# Minibinder interface on a Thermoproteaceae nicotinamide-nucleotide adenylyltransferase

The target is nicotinamide-nucleotide adenylyltransferase from Thermoproteaceae, an enzyme of NAD biosynthesis. The binding site combines a largely hydrophobic helical surface with neighboring loops rich in polar and charged side chains.

Target sequence: MRALFIGRFQPLHWGHVKVIEWLLTHYDEVVIAIGSADKALTPENPFTPGERLEMFRRHFGANCRLLFCTVPDTNGPTSHWGAYVRHWCPQYHVAYSNNPWVAVALSFWGVEVRSHPHFGEYSATLIRRLIAAGDDGWRGMVPPAVAEYIDEIGGVERIKKLLVERNF

The binder has 86 residues and meets the site with helix 1, helix 3 and a C-terminal tail.

Starting sequence: MSPAARSQLKSARQMLSQLRDIYKNRKLSGKVRARLYKIILRLEQVIQNFIDDKEGHKLSPADKDFLKEAIDFAVDNGLVDIGPDN

Here is the predicted structure of the unmutated complex.
Amino acid sequence: MRALFIGRFQPLHWGHVKVIEWLLTHYDEVVIAIGSADKALTPENPFTPGERLEMFRRHFGANCRLLFCTVPDTNGPTSHWGAYVRHWCPQYHVAYSNNPWVAVALSFWGVEVRSHPHFGEYSATLIRRLIAAGDDGWRGMVPPAVAEYIDEIGGVERIKKLLVERNF
Amino acid sequence: MSPAARSQLKSARQMLSQLRDIYKNRKLSGKVRARLYKIILRLEQVIQNFIDDKEGHKLSPADKDFLKEAIDFAVDNGLVDIGPDN
């Protein structure tokens, strides 16, 4: 049995990791769908899909129970995003999301969507804001391997530049 | 009501709650605000129709089409993000 877990992972953080670990206690395999895969180098999506995949690799290693796919945003109506999931993702049996818009969108394709537990107070948006503010508190919100990778690719400076151009 | 129907109702109520909060608290253009108001009213009707459906709480074709419209409107105007961003 395969669970589908959908996220942007901008960046991968402990909240995501804990959900994935929880899913692995209930399912043989977990399909990780990286959404907005056609978006990068913007304030909301600072990391490329390749960089996001590398974050997973750096933390989880070569885990044969994890399957990966990338799903671009729709060119047409957003309500068709379930067709994109069907097109871009390996087979799965149950999807997991706490986002009610995702749950409704996937229901048009007959996909069962279940809620997962919340594991702590983690937010990719807060992480990006802390990085932009020069507050190193974000480092405790992500796996150490992810923080190291963000440093390695110049991600801290990238985010500061993206958010300064946007608002300040 | 079946567990599946309860889950659908919960999701629809959460959508309504989020749209009401956006309407109340976010600065929107007059055009977006007016359409959001109509979407909120129609979503309230969809939820009531779902509760009132004696034959297993099925959405009518018109209510399904509306839910698609509501999703498209909310995402296209940057009001919500369909990707999970926890």

Every structure and outcome here reflects how a prediction model sees the interface, and none comes from an experiment. Each candidate is made from and compared with the template, the best design up to that point. Mutations always refer to the binder.

## Helices 1 and 3 on the hydrophobic surface

S11A, in helix 1, is predicted to leave binding about the same. Alanine rests against target P100 just as serine does, which suggests that the hydroxyl contributes little. In the tail, binder D85 loses its packing against target R8. The starting design remains the template.

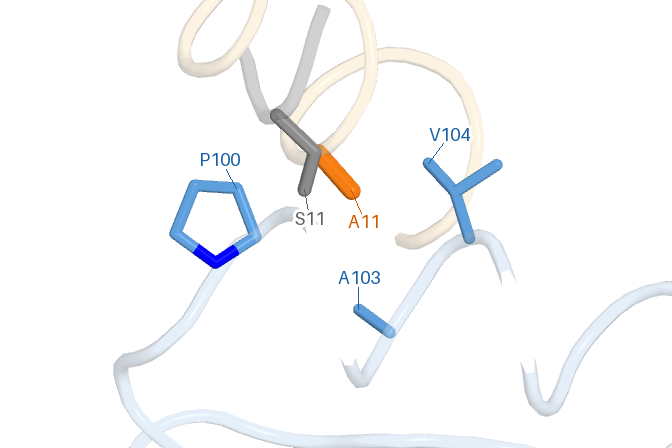
S11A beside target P100, A103 and V104, with the old side chain in gray, the new one in orange and target residues in blue. Dashes in these pictures mark polar contacts in a single prediction; the text follows the consensus of the predictions, so the two can differ.

The helix 1 pair Q14E/M15Q is predicted to weaken binding and is not kept. Position 14 still touches target P100, and position 15 still lies against target P100, W101 and V104. Binder K10 gains a hydrogen bond to target S115 and binder P84 meets target R8, while binder S11 loses target P100. A charge and a polar amide probably suit this nonpolar patch poorly, but the cost cannot be assigned to either mutation alone.

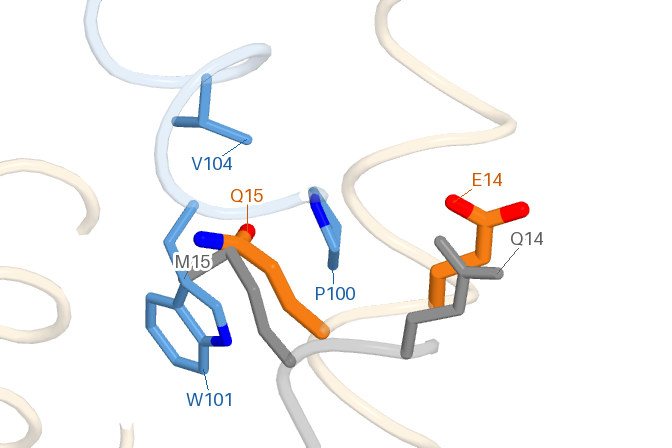
Q14E/M15Q with target P100, W101 and V104.

In helix 3, L67P is predicted to impair binding. The leucine only grazes target V104 and F108, yet with proline the binder can no longer be placed reliably. Proline lacks a backbone amide hydrogen and may distort the helix that presents binder I71 and D72 to the target. Leucine stays.

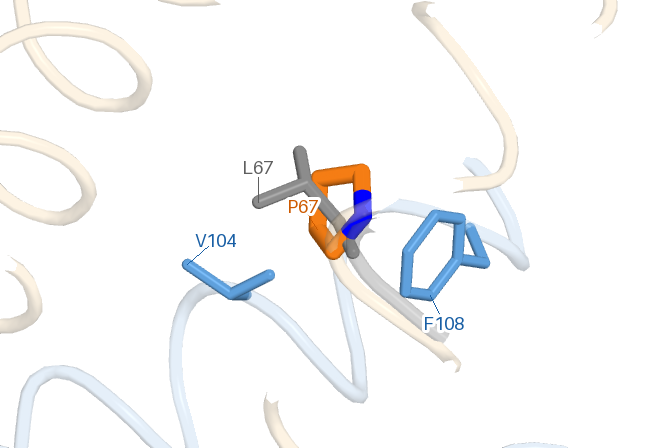
L67P near target V104 and F108.

## The tail and helix 2

The tail mutation D81A has no appreciable effect on predicted binding, so the template stands. Alanine gives up the salt bridge to target R8 but keeps the backbone hydrogen bond to target N99. That salt bridge appears dispensable, perhaps because binder D85 pairs with the same arginine.

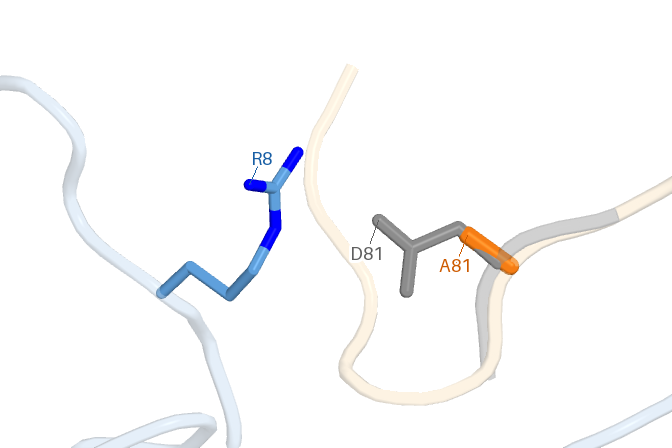
D81A next to target R8.

With R35K in helix 2, binding is predicted to hold level. Neither arginine nor lysine makes a lasting contact with the target, and the positive charge is conserved. The one contact lost is the packing of binder D85 against target R8. The mutation is not carried forward.

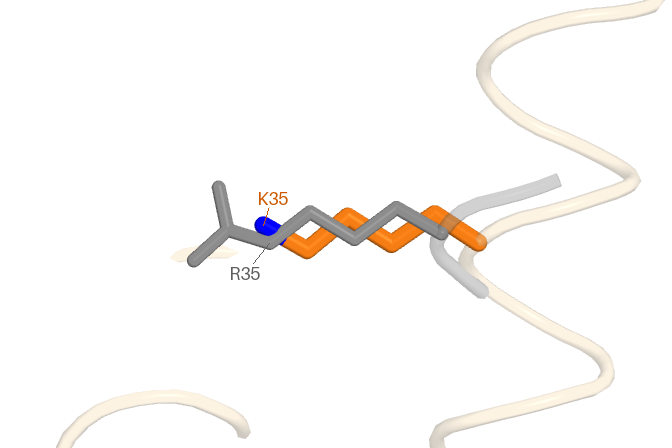
R35K, with no target residue close enough to be drawn.

At the C-terminus, N86L is predicted neither to strengthen nor to weaken binding. The backbone of the asparagine forms hydrogen bonds with target H13 and the backbone of target A124, whereas leucine merely brushes target H13, H116, Y122 and S123. Binder P84 shifts from target I6 and G7 to target N99, and binder D85 stops packing against target R8. The tail seems able to rearrange at little cost, and the template is unchanged.

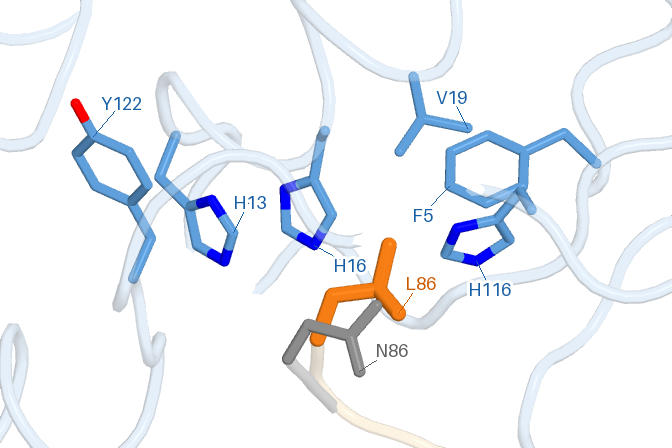
N86L among target F5, H13, H16, V19, H116 and Y122.

## The helical face from target P100 to F108

S11L leaves predicted binding essentially where it was. Leucine extends the helix 1 contact from target P100 to target A103 and V104 as well. A nonpolar side chain matches these neighbors, but the wider contact brings no evident benefit, and the template keeps serine.

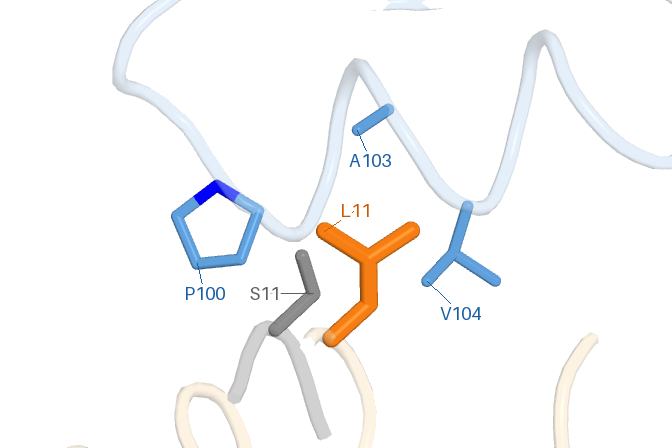
S11L with target P100, A103 and V104.

The candidate Q18V/D76E, which alters helices 1 and 3, is predicted to bind about as well as the template. Valine replaces a hydrogen bond to target W101 with nonpolar contact on the same residue, and position 76 loses its faint touch on target T78. Binder Q8 and F50 now reach target F108, with Q8 also hydrogen bonding to the backbone of target S107. Meanwhile binder S11 and M15 lose target P100, and binder K68 loses target F108. These gains and losses may offset one another. Neither mutation is kept.

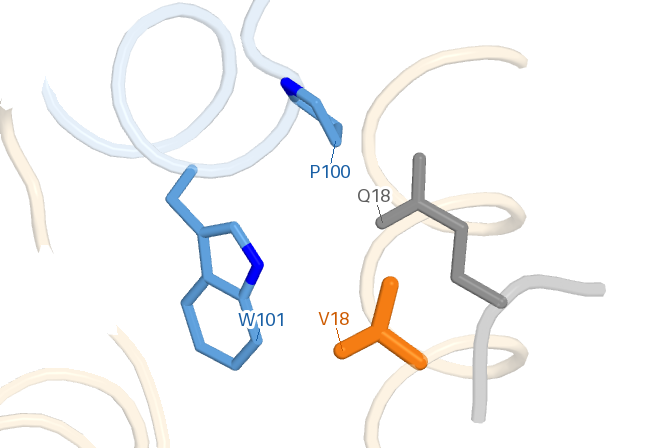
Q18V beside target P100 and W101.

L67K is predicted to weaken binding greatly. Leucine's light contact with target V104 and F108 gives way to a complex too uncertain to interpret. Lysine is normally comfortable in a helix, so the likelier problem is a charge where the binder's fold or the target's surface favors a hydrophobic group. The template retains L67.

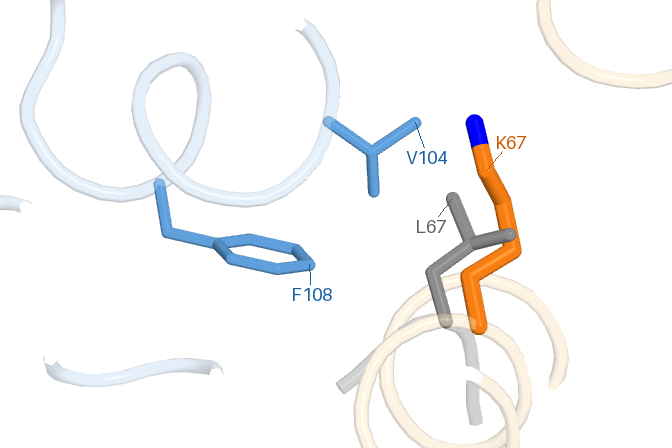
L67K near target V104 and F108.

## The tail and the margins of the hydrophobic patch

For N86H, the prediction is little change in binding. Histidine loses the backbone hydrogen bonds to target H13 and A124 and only skims target S123, A124 and T125. Binder D85 also loses both its packing and its salt bridge with target R8. The contacts do not explain why these losses cost so little. Asparagine stays in the template.

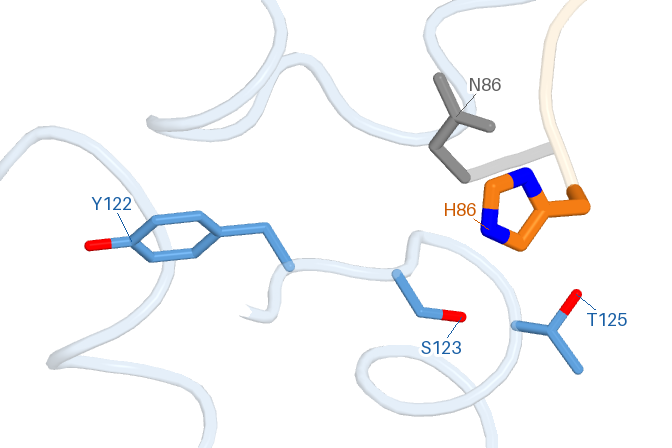
N86H near target Y122, S123 and T125, with the old binder laid onto the new pose.

Binding is predicted to be largely unaffected by L67Y, which is not adopted. Tyrosine sits more fully against target V104 and F108 than leucine does, and binder K64 also reaches target F108. Taken with the proline and lysine candidates, this suggests that position 67 needs a mostly hydrophobic, helix-compatible residue and gains little from extra bulk.

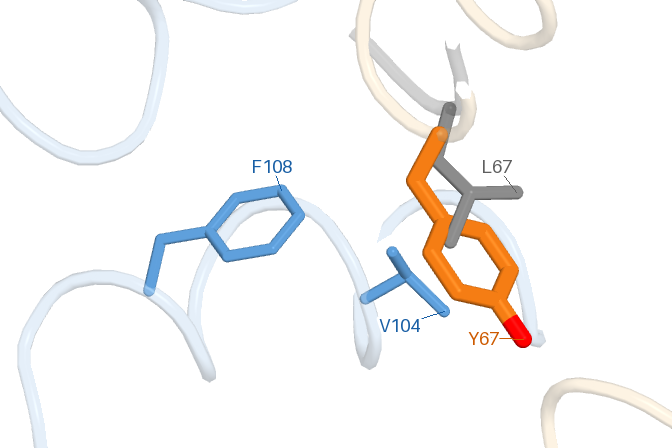
L67Y with target V104 and F108.

The charge reversal D81K is predicted to make no real difference to binding. The salt bridge to target R8 disappears, while the backbone hydrogen bond to target N99 persists. As with alanine, the position seems to work mainly through its backbone. The template keeps aspartate.

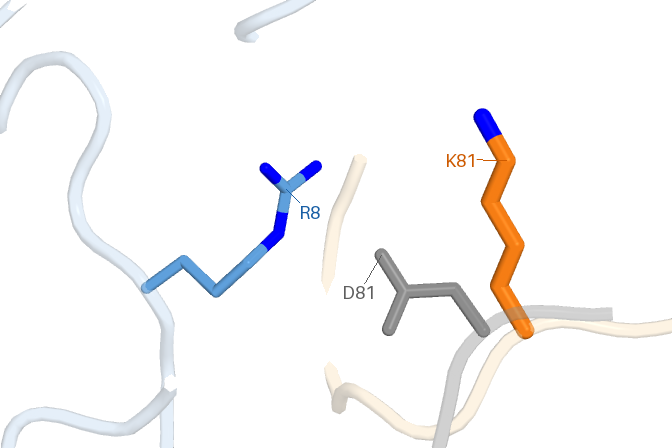
D81K next to target R8.

Q18R, in helix 1, is predicted to impair binding and is set aside. Glutamine forms a hydrogen bond with target W101, but the arginine candidate has no dependable placement from which to read contacts. Since valine is tolerated here alongside D76E, the length or charge of arginine is a more plausible cause than loss of that bond alone.

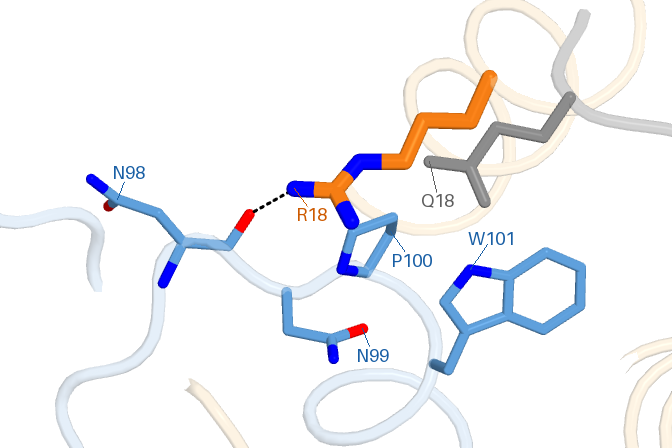
Q18R with target N98, N99, P100 and W101.

## The N-terminal part of helix 1

S7R is predicted to strengthen binding and becomes part of the template. Serine has only a marginal contact with target V113. Arginine reaches along the same loop, lying against target E112 and R114 and forming a salt bridge with E112. It also comes close to the positive charge of target R114, but the new pairing and packing apparently outweigh any repulsion.

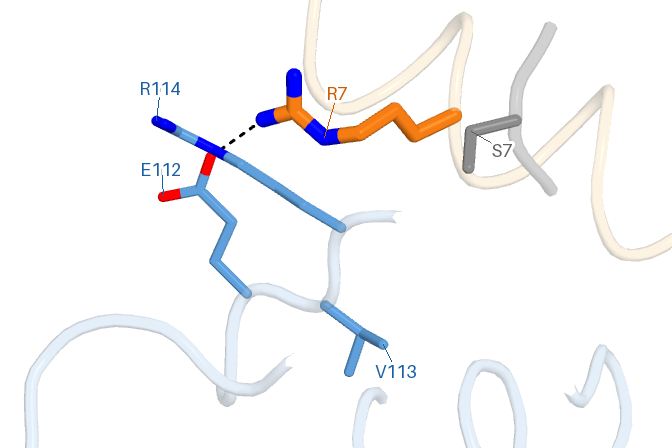
S7R beside target E112, V113 and R114.

Added to the S7R template, Q8M is predicted to improve binding, and it too is carried forward. Glutamine lightly touches target S107, while methionine lightly touches both that residue and target V104. A flexible nonpolar side chain may suit the rim of the hydrophobic patch better than an amide, although such faint contacts do not fully explain the gain.

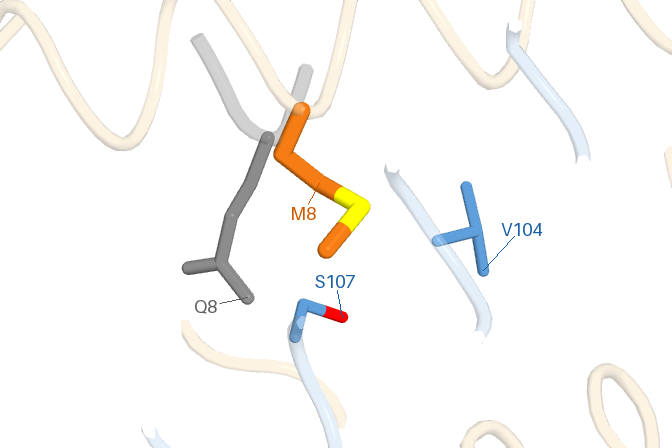
Q8M near target V104 and S107.

## Helix 1 and the tail's site around target R8

The candidate A12L/G83N is predicted to strengthen binding over the S7R/Q8M template, and both mutations are kept. In helix 1, alanine has no consistent target contact, and leucine just reaches target V104. In the tail, glycine's glancing contact with target N99 gives way to an asparagine that nestles against target R8, G35 and W81 and makes a backbone hydrogen bond to R8.

Nearby, binder P84 moves from target I6 and G7 to target N99, and binder I71 adds target T78. Binder D85 gains a salt bridge with target R128, a pairing also seen in the starting design. A better seated tail is a reasonable explanation, but leucine could also help by stabilizing helix 1, and no candidate separates the two.

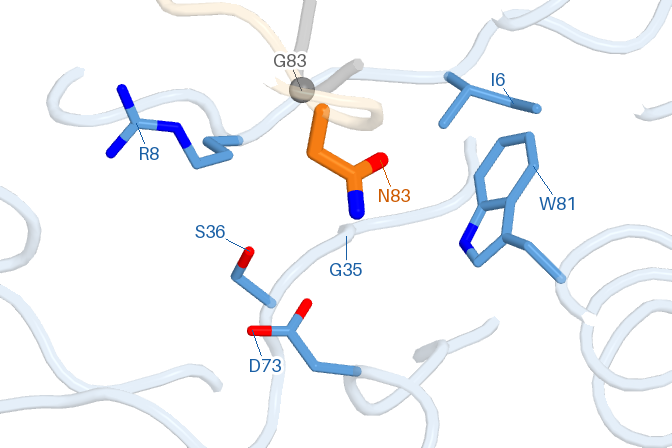
G83N among target I6, R8, G35, S36, D73 and W81.

On this template, S11I is predicted to leave binding much as it is and is not retained. Isoleucine keeps the contact with target P100 and adds target A103. Like alanine and leucine before it, it suggests that side-chain size matters little at this position.

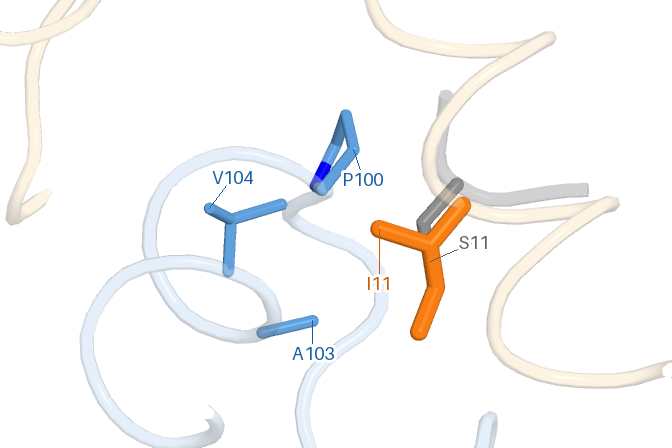
S11I with target P100, A103 and V104.

N86H, now in a tail that carries G83N, is predicted neither to improve nor to impair binding. Here the asparagine backbone forms hydrogen bonds with target H13 and H16. Histidine keeps the bond to target H13, lies against target F5 and H16, and adds a backbone-to-backbone hydrogen bond with target A124. Binder D81 also regains its salt bridge with target R8. These contacts differ from those of the earlier N86H candidate while the outcome is alike, which points to a permissive terminal position. The template keeps N86.

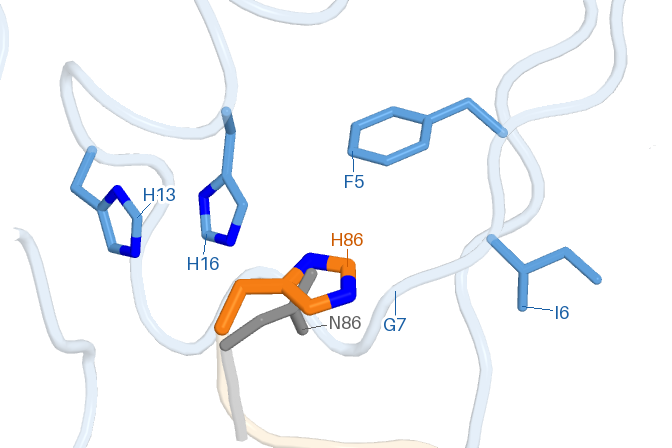
N86H beside target F5, I6, G7, H13 and H16.

## The whole interface

The best design carries S7R/Q8M/A12L/G83N. Together these mutations are predicted to improve binding greatly over the starting design, and the interface is modelled with confidence.

Final sequence: MSPAARRMLKSLRQMLSQLRDIYKNRKLSGKVRARLYKIILRLEQVIQNFIDDKEGHKLSPADKDFLKEAIDFAVDNGLVDINPDN

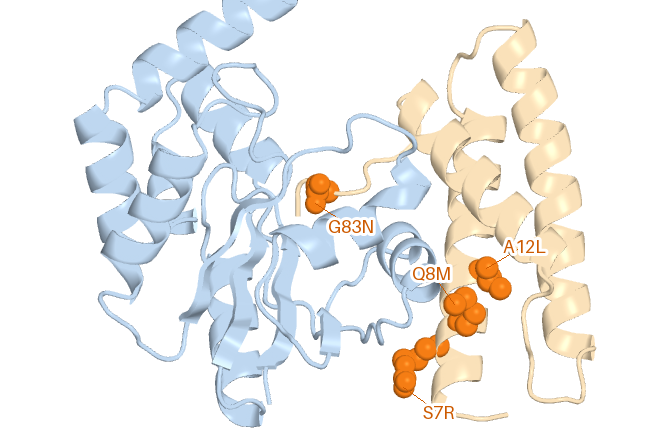
The whole final complex, with the target in pale blue, the binder in pale orange and the side chains of S7R/Q8M/A12L/G83N as orange spheres.

The predictions favor a binder that covers target P100, W101, V104 and F108 with mostly nonpolar side chains. Binder M15 and I71 lie at the center, with binder L19, A74, V80 and I82 around target W101 and binder L67 against target V104 and F108. Beside this patch, binder D72 forms hydrogen bonds with target T78 and S79. Of these binder positions only 15 and 67 are varied, so the roles of the others rest on modelled contacts alone.

At the rim, the predictions favor arginine at binder position 7, within reach of target E112, and methionine at position 8. Leucine at 12 and asparagine at 83 are favored as a pair. The tail meets the target's polar region through backbone hydrogen bonds and through the acidic binder D85, which pairs with target R8 and R128. Binder positions 11, 81 and 86 accept each replacement tried without a clear gain, even when contacts are added.

The changes to avoid, according to the predictions, are proline and especially lysine at binder position 67, arginine at 18, and the combination Q14E/M15Q. New charge appears best placed at the rim beside an opposite charge, leaving the helices intact and the center of the interface hydrophobic.